# Minibinder variants against a DUF433 domain-containing protein from Thermoleophilia

Target sequence: MGRASRTFSARFAGDVVERLEARTDNKSALAERYVDEGMRMDDHPGITFRDGPAGRRAALAVGPDVWEVVSVLKSGEDSGAAAITGTAEYLQLDASQVRAAVGYYAVFQDEIDNWISRNRQEAEAAEAAWRREQALLS

Starting binder sequence: MIEEALKKFEEILESVKKEVDDDEELDEKIERFEGLIKVVRKKYEDADDDDDDDDEELLASLVRFLFILGAEIIFAVKRIKKK

Predicted starting complex, target first:
Amino acid sequence: MGRASRTFSARFAGDVVERLEARTDNKSALAERYVDEGMRMDDHPGITFRDGPAGRRAALAVGPDVWEVVSVLKSGEDSGAAAITGTAEYLQLDASQVRAAVGYYAVFQDEIDNWISRNRQEAEAAEAAWRREQALLS
Amino acid sequence: MIEEALKKFEEILESVKKEVDDDEELDEKIERFEGLIKVVRKKYEDADDDDDDDDEELLASLVRFLFILGAEIIFAVKRIKKK
Repeated sequence: MGRASRTFSARFAGDVVERLEARTDNKSALAERYVDEGMRMDDHPGITFRDGPAGRRAALAVGPDVWEVVSVLKSGEDSGAAAITGTAEYLQLDASQVRAAVGYYAVFQDEIDNWISRNRQEAEAAEAAWRREQALLS
Repeated sequence: MIEEALKKFEEILESVKKEVDDDEELDEKIERFEGLIKVVRKKYEDADDDDDDDDEELLASLVRFLFILGAEIIFAVKRIKKK
């Protein structure tokens, strides 16, 4: 999450700089993303980041997005190990993968809650539009 | 793939419709689930190359929502059935 930026200086090997420059017109933004995501991946084994039409988001390296795992987990009334097991069974994941998503959520709760809220709002709007259409044609 | 997801949702729907009676709240959730599956399947079958970016994003969003709603229903059925 953003705070006021601060300057940081580092020296990189020339070939690293060249590869970075080849990828983007905004080296500072991409370098920051790589560093931040690299640290997050080190702290949360099994988590990666993927681009998509709705934006870049945290995901299981093998499996769904973190927000999807958390949404499924929140759908049940179980807690603790039972919640982990039930979620893993539904998503066809290992329990360790669900625990990784939960660990990420514990640190980046606002980020993931925003993804959940956005997707819920979009789906509810689509459902409402469909129901209005059906009511008109009835 | 969207087709694979739809087939799984339809399997879930058929399974849960057979298992629960006399629970109005759960019946409402199942009806909602069924309605959304139909919307997604129709949009998926009607899609073509010309209609693309907004429709694909909407379909993906609805599919993801259906995974969540399906989980709610499955977990509710298990709780009612208790083992």

All structures and outcomes described here were predicted by computation, and none was measured in an experiment.

## Binder helices 2 and 3

The R32K, L36A, E57R, I74V variant was predicted to bind the target worse than the starting design. Binder R32 had formed a salt bridge with target E127, and binder L36 had packed against the same glutamate. The new lysine instead sat near the like charge of target R131, the alanine only grazed target W130, and the arginine at 57 gave up the packing on target P53. New contacts with target Y90, including one from the valine, apparently did not compensate. The starting sequence remained the working design.

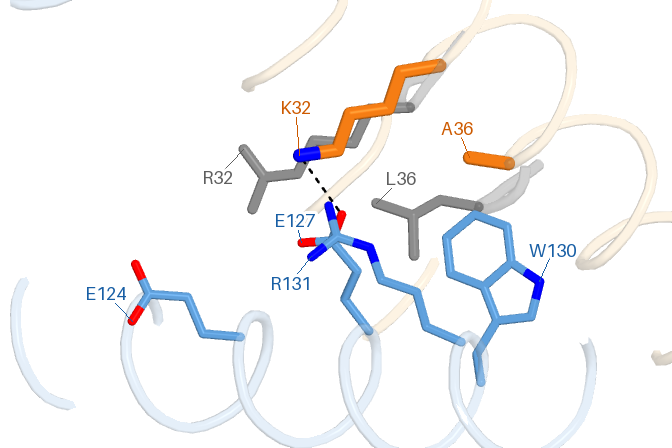
Binder R32K and L36A near target E124, E127, W130 and R131, with old side chains in gray, new ones in orange and target residues in blue. Only one of the repeated predictions is pictured each time, with dashes for its possible hydrogen bonds; the text follows the consensus of the predictions, so the two can differ.

Variant E72L showed a loss in predicted affinity. On binder helix 3, the leucine packed against target S75 as the glutamate had, while binder L62 lost touch with target A123. A polar side chain may suit this spot beside a serine, but the contacts did not clearly explain the loss.

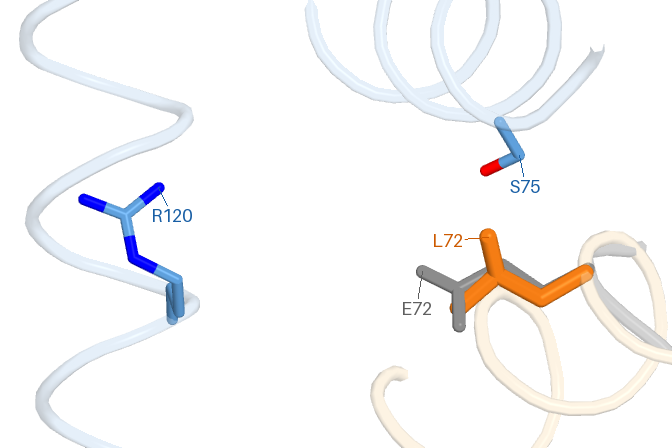
Binder E72L with target S75 and R120.

## The C-terminal half of binder helix 3

Versus the working design, the R64M, F75G, R79Q variant was predicted to be much the weaker binder, and it could not be placed reliably on the target. Binder R64 had lain against target W67 and E68, binder F75 had covered target V72, S75, G76 and G86, and binder R79 had paired with target E77. A ring and two positive charges disappeared together, so their separate costs were unknown.

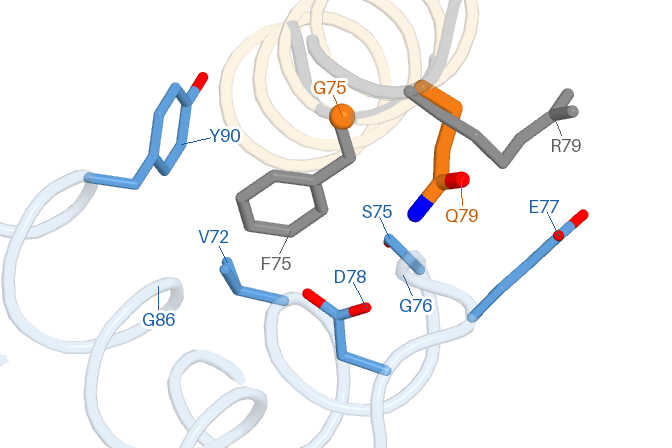
Binder F75G and R79Q, laid onto the earlier design's pose, with target residues including V72, S75, G76, E77 and G86.

The F75L variant was predicted to bind far worse, again without a dependable binding arrangement. This substitution isolated the phenylalanine. Target G76 and G86 have no side chains, and a broad, flat ring can lie close against such a surface. Leucine kept the hydrophobic character but presumably lacked the necessary shape and reach.

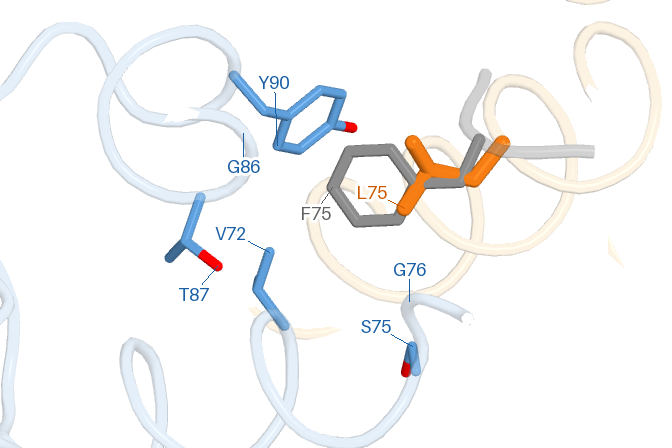
Binder F75L with target V72, S75, G76, G86, T87 and Y90.

Variant I68L, G70F, F75T showed a large loss in computed affinity, and its position on the target was uncertain. Binder I68 had packed on target S71, and binder G70 had only brushed target Y90. Removing the ring at 75 could have been enough to explain the result, so little could be concluded about the other substitutions.

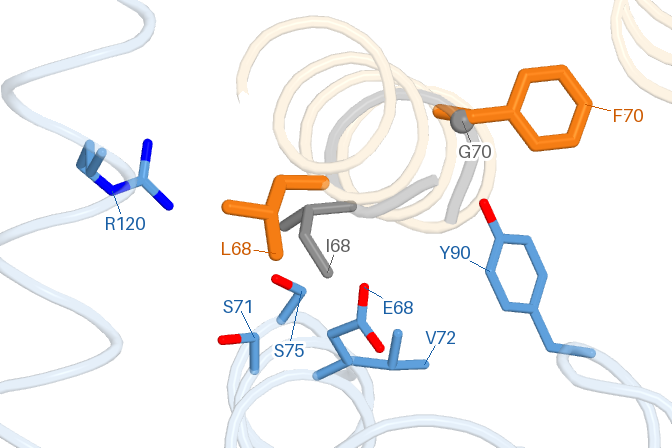
Binder I68L and G70F with target residues including S71, V72 and Y90.

Versus the working design, the I74F variant was probably an equally good binder, according to the prediction. The isoleucine had scarcely reached target Y90, whereas the phenylalanine packed on both Y90 and E89. Elsewhere, binder F67 gained contact with target V72, but binder L62 and R64 lost theirs with target A123 and E68, respectively. The gains and losses may have cancelled, and the substitution was not kept.

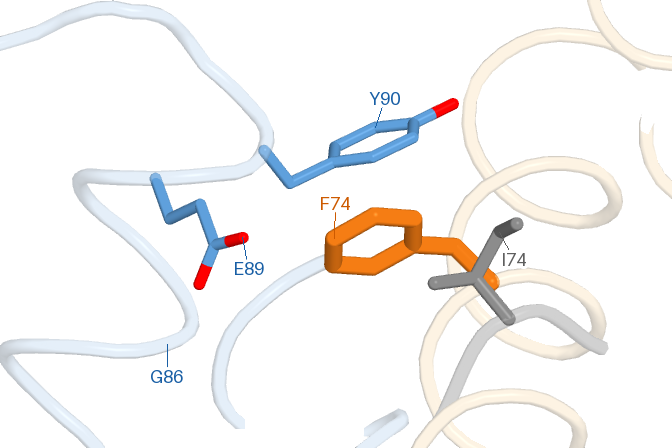
Binder I74F with target G86, E89 and Y90.

## Binder helix 1 and the faces of helices 2 and 3

The I12L, R64Y, F65Y, G70D variant was predicted to bind worse, with no trustworthy placement on the target. Binder I12, on helix 1, and G70 had both been at the fringe of target Y90, while binder R64 had packed on target W67 and E68, and binder F65 on target A123. Losing the arginine beside E68 or adding an acid near Y90 might have been costly, but neither was tested alone.

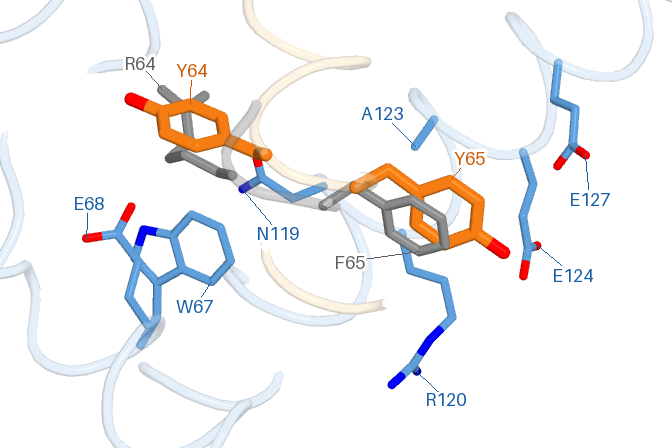
Binder R64Y and F65Y with target residues including W67, E68, N119, R120 and A123.

Variant I12A showed a large gain in predicted affinity and became the working design. The isoleucine had made only marginal contact with target Y90, and the alanine made no lasting contact with the target. On helix 2, binder V39 gained packing on target A126. A smaller side chain may have let the binder's helices settle differently, though the contacts alone did not account for so large an effect.

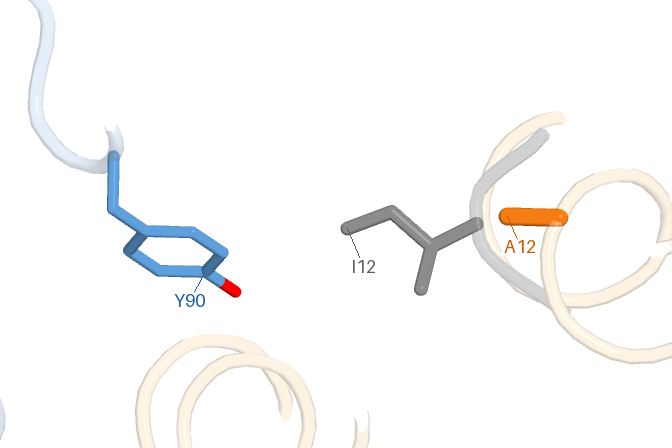
Binder I12A with target Y90.

Versus this new working design, the R32Y, I68Y, F75L, K78Y variant was expected to be a far weaker binder, and no reliable complex emerged. It removed the salt bridges from binder R32 to target E127 and from binder K78 to target E89. It also put a bulky ring where binder I68 had fitted against target W67 and S71, and repeated F75L, which had been damaging by itself in the starting design.

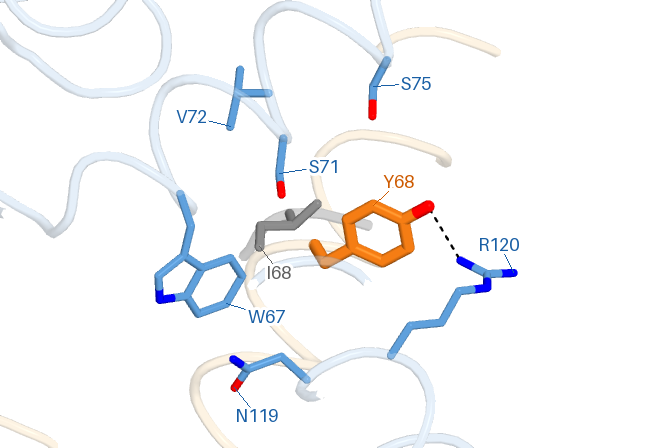
Binder I68Y with target residues including W67, S71, V72 and S75.

The V39M, L69Y, A71H variant was predicted to bind better, and all three substitutions were carried forward. The longer methionine retained the valine's packing on target A126 and W130 and also reached E127. The histidine kept the alanine's contacts with target V72 and Y90, adding hydrogen bonds to target S75 and the backbone of V72. Neither leucine nor tyrosine at binder position 69 made steady contact with the target. The added packing and the hydrogen bonds were both plausible contributors, but their effects could not be separated.

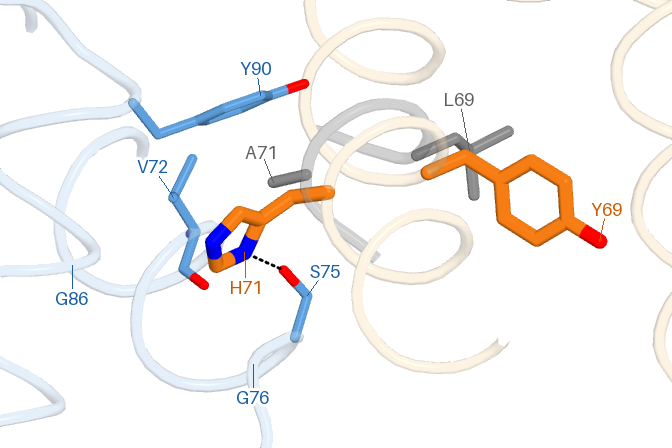
Binder A71H and L69Y with target V72, S75, G76, G86 and Y90.

## The target's P53 loop and W130 patch

Variant E57V showed a loss in modelled affinity. Near the start of binder helix 3, the valine packed on target P53 just as the glutamate had, while binder I74 lost its packing on target Y90. The local contacts offered no clear cause. Acidic residues often stabilize the first turns of a helix, so the cost may have arisen within the binder.

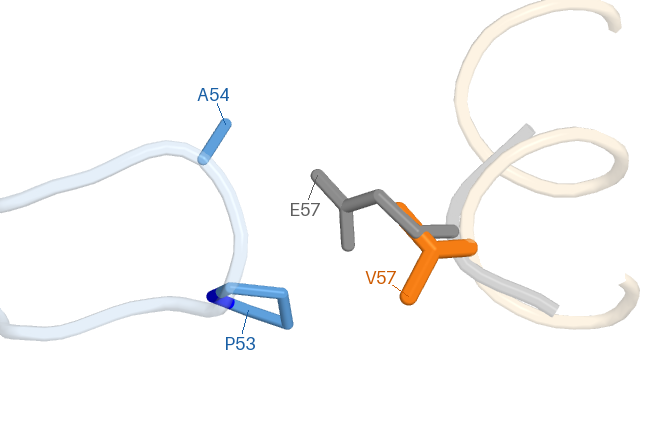
Binder E57V with target P53 and A54.

Versus the working design, the E57L, G70Y, E72N variant was predicted to be much weaker, and its docking was unresolved. It again replaced the acid beside target P53 with a hydrophobic residue. Binder G70 and E72 had only skimmed target Y90 and S75, respectively. A tyrosine in place of the glycine might have crowded the interface or the binder's own core, although the variant did not isolate that effect.

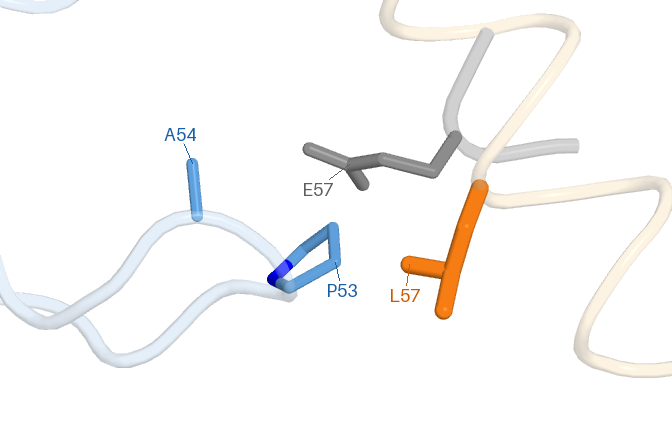
Binder E57L with target P53 and A54.

The M39D, F67I, I68L, F75I variant was predicted to bind far worse, leaving no credible model of the complex. Aspartate put a negative charge where binder M39 had packed on target A126, W130 and the acidic E127. Binder F67 had rested on target Y90 and L91, binder I68 on target S71, and binder F75, in this working design, on target G76, E77 and D78. The result fitted the earlier losses on replacing F75, though any of the substitutions could have contributed.

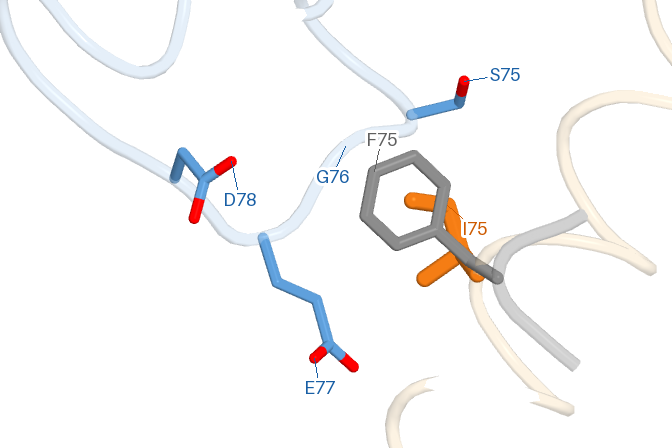
Binder F75I with target S75, G76, E77 and D78.

Variant K38F showed a large loss in predicted affinity. On binder helix 2, the lysine had hardly touched target W130, whereas the phenylalanine packed against it, and the binder shifted on the target. Binder K42 gained a salt bridge to target E133, but binder M39 lost target E127, and binder S61 lost its hydrogen bonds to target N119 and E122. The new aromatic contact seemed to have come at the expense of a better overall fit.

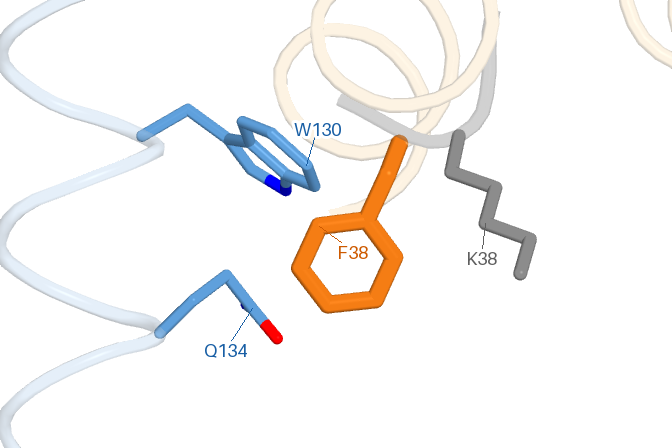
Binder K38F with target W130 and Q134.

## Binder helix 3 against target N119, E122 and W67

Versus the working design, the E57D, S61N, F67Q, H71A variant was probably the stronger binder by prediction, and it became the new working design. Aspartate preserved both the negative charge and the packing on target P53. Asparagine kept the serine's hydrogen bonds to target N119 and E122, and its amide offered further bonding and packing with N119. Glutamine held the phenylalanine's contacts with target Y90 but not L91.

Returning binder position 71 to alanine gave up the histidine's hydrogen bonds to target V72 and S75, which were thus dispensable in this combination. Meanwhile, binder F75 moved back onto those two residues, and binder I68 regained target W67. The gain may have reflected this reseating, the asparagine or both.

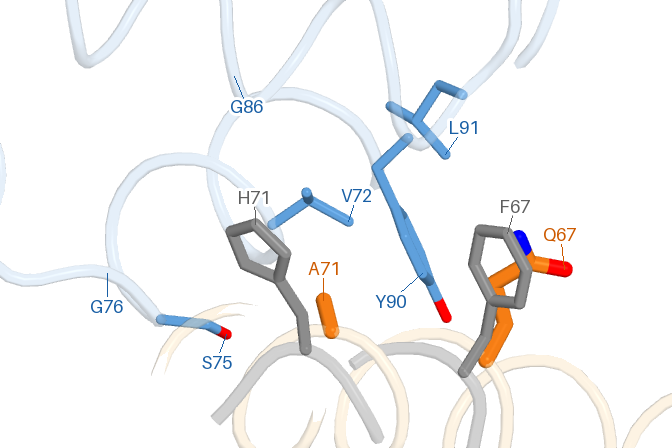
Binder H71A and F67Q with target residues including V72, S75, Y90 and L91.

The K42S, L58Y, I68V variant was predicted to bind far worse. The serine kept the lysine's packing on target W130 and added a hydrogen bond to it, and the valine touched target E68 as well as W67 and S71. However, the tyrosine lost the leucine's packing on target E122, and binder N61 lost its hydrogen bond to E122 and its backbone bond to target N119. Disturbance of this polar patch may have outweighed the new contacts.

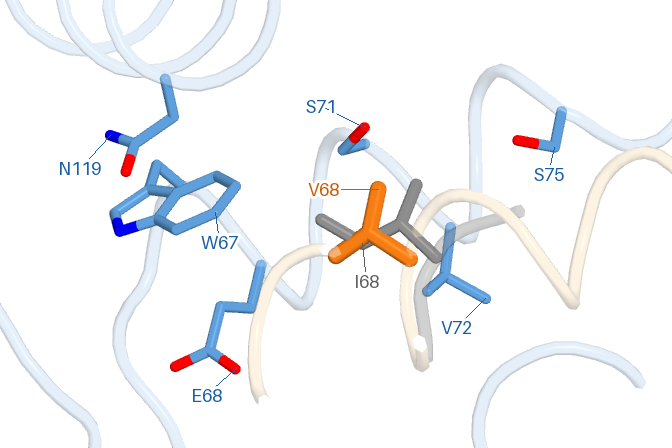
Binder I68V with target residues including W67, E68, S71 and N119.

Variant K38D, L58N, L62M, I68V showed a loss in computed affinity. Neither the aspartate nor the asparagine held any steady contact with the target, so binder position 58 again lost target E122. The methionine stayed on target A123 and the valine on target W67 and S71, while binder M39 and F75 lost target E127 and Y90, respectively. Like the preceding variant, this one both replaced L58 and shortened I68, and either could have mattered.

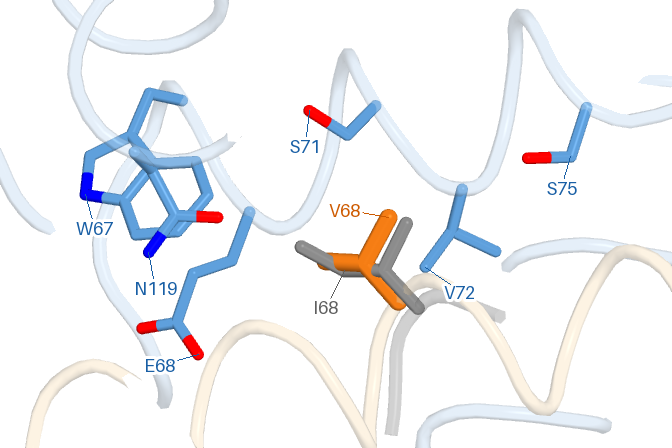
Binder I68V with target residues including W67, S71 and V72.

## The resulting design

The best design carried I12A, V39M, E57D, S61N, F67Q and L69Y, with position 71 back at its original alanine. It was predicted to bind far better than the starting design, and its interface was modelled with confidence.

Final binder sequence: MIEEALKKFEEALESVKKEVDDDEELDEKIERFEGLIKMVRKKYEDADDDDDDDDEDLLANLVRFLQIYGAEIIFAVKRIKKK

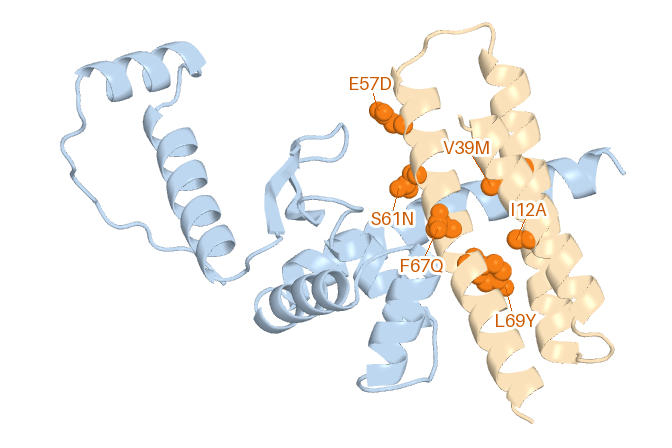
The whole final complex, with the target in pale blue, the binder in pale orange and side chains that differ from the start as orange spheres.

## What the predictions favor at this target

The predictions most clearly favored phenylalanine at binder position 75, lying across target V72, S75, G76, G86 and Y90. Every variant that replaced it fared far worse, even with leucine as the sole change. Nearby, the best design used binder Q67, A71 and I74 against target Y90, and binder R64 and I68 against target W67. Positive side chains at binder positions 32, 78 and 79 met the target's acids: E124 and E127, E89, and E77, respectively. These charges were only ever altered alongside other substitutions, so their individual worth remained uncertain.

Toward the start of helix 3, the favored combination was an acid at binder position 57 beside target P53, leucine at 58 on target E122, and a small hydrogen-bonding residue at 61, such as asparagine, for target N119 and E122. Binder L62 and F65 covered target A123, and methionine at binder position 39 spanned target A126, E127 and W130. Away from the main contacts, alanine was strongly preferred to isoleucine at binder position 12.

The predictions argued against hydrophobic replacements for binder E57, E72 or K38, and more tentatively against replacing G70, or L58 and I68 together. Extra contacts with target Y90 or W130 were no guarantee of better predicted binding, since they could come with losses elsewhere along the interface.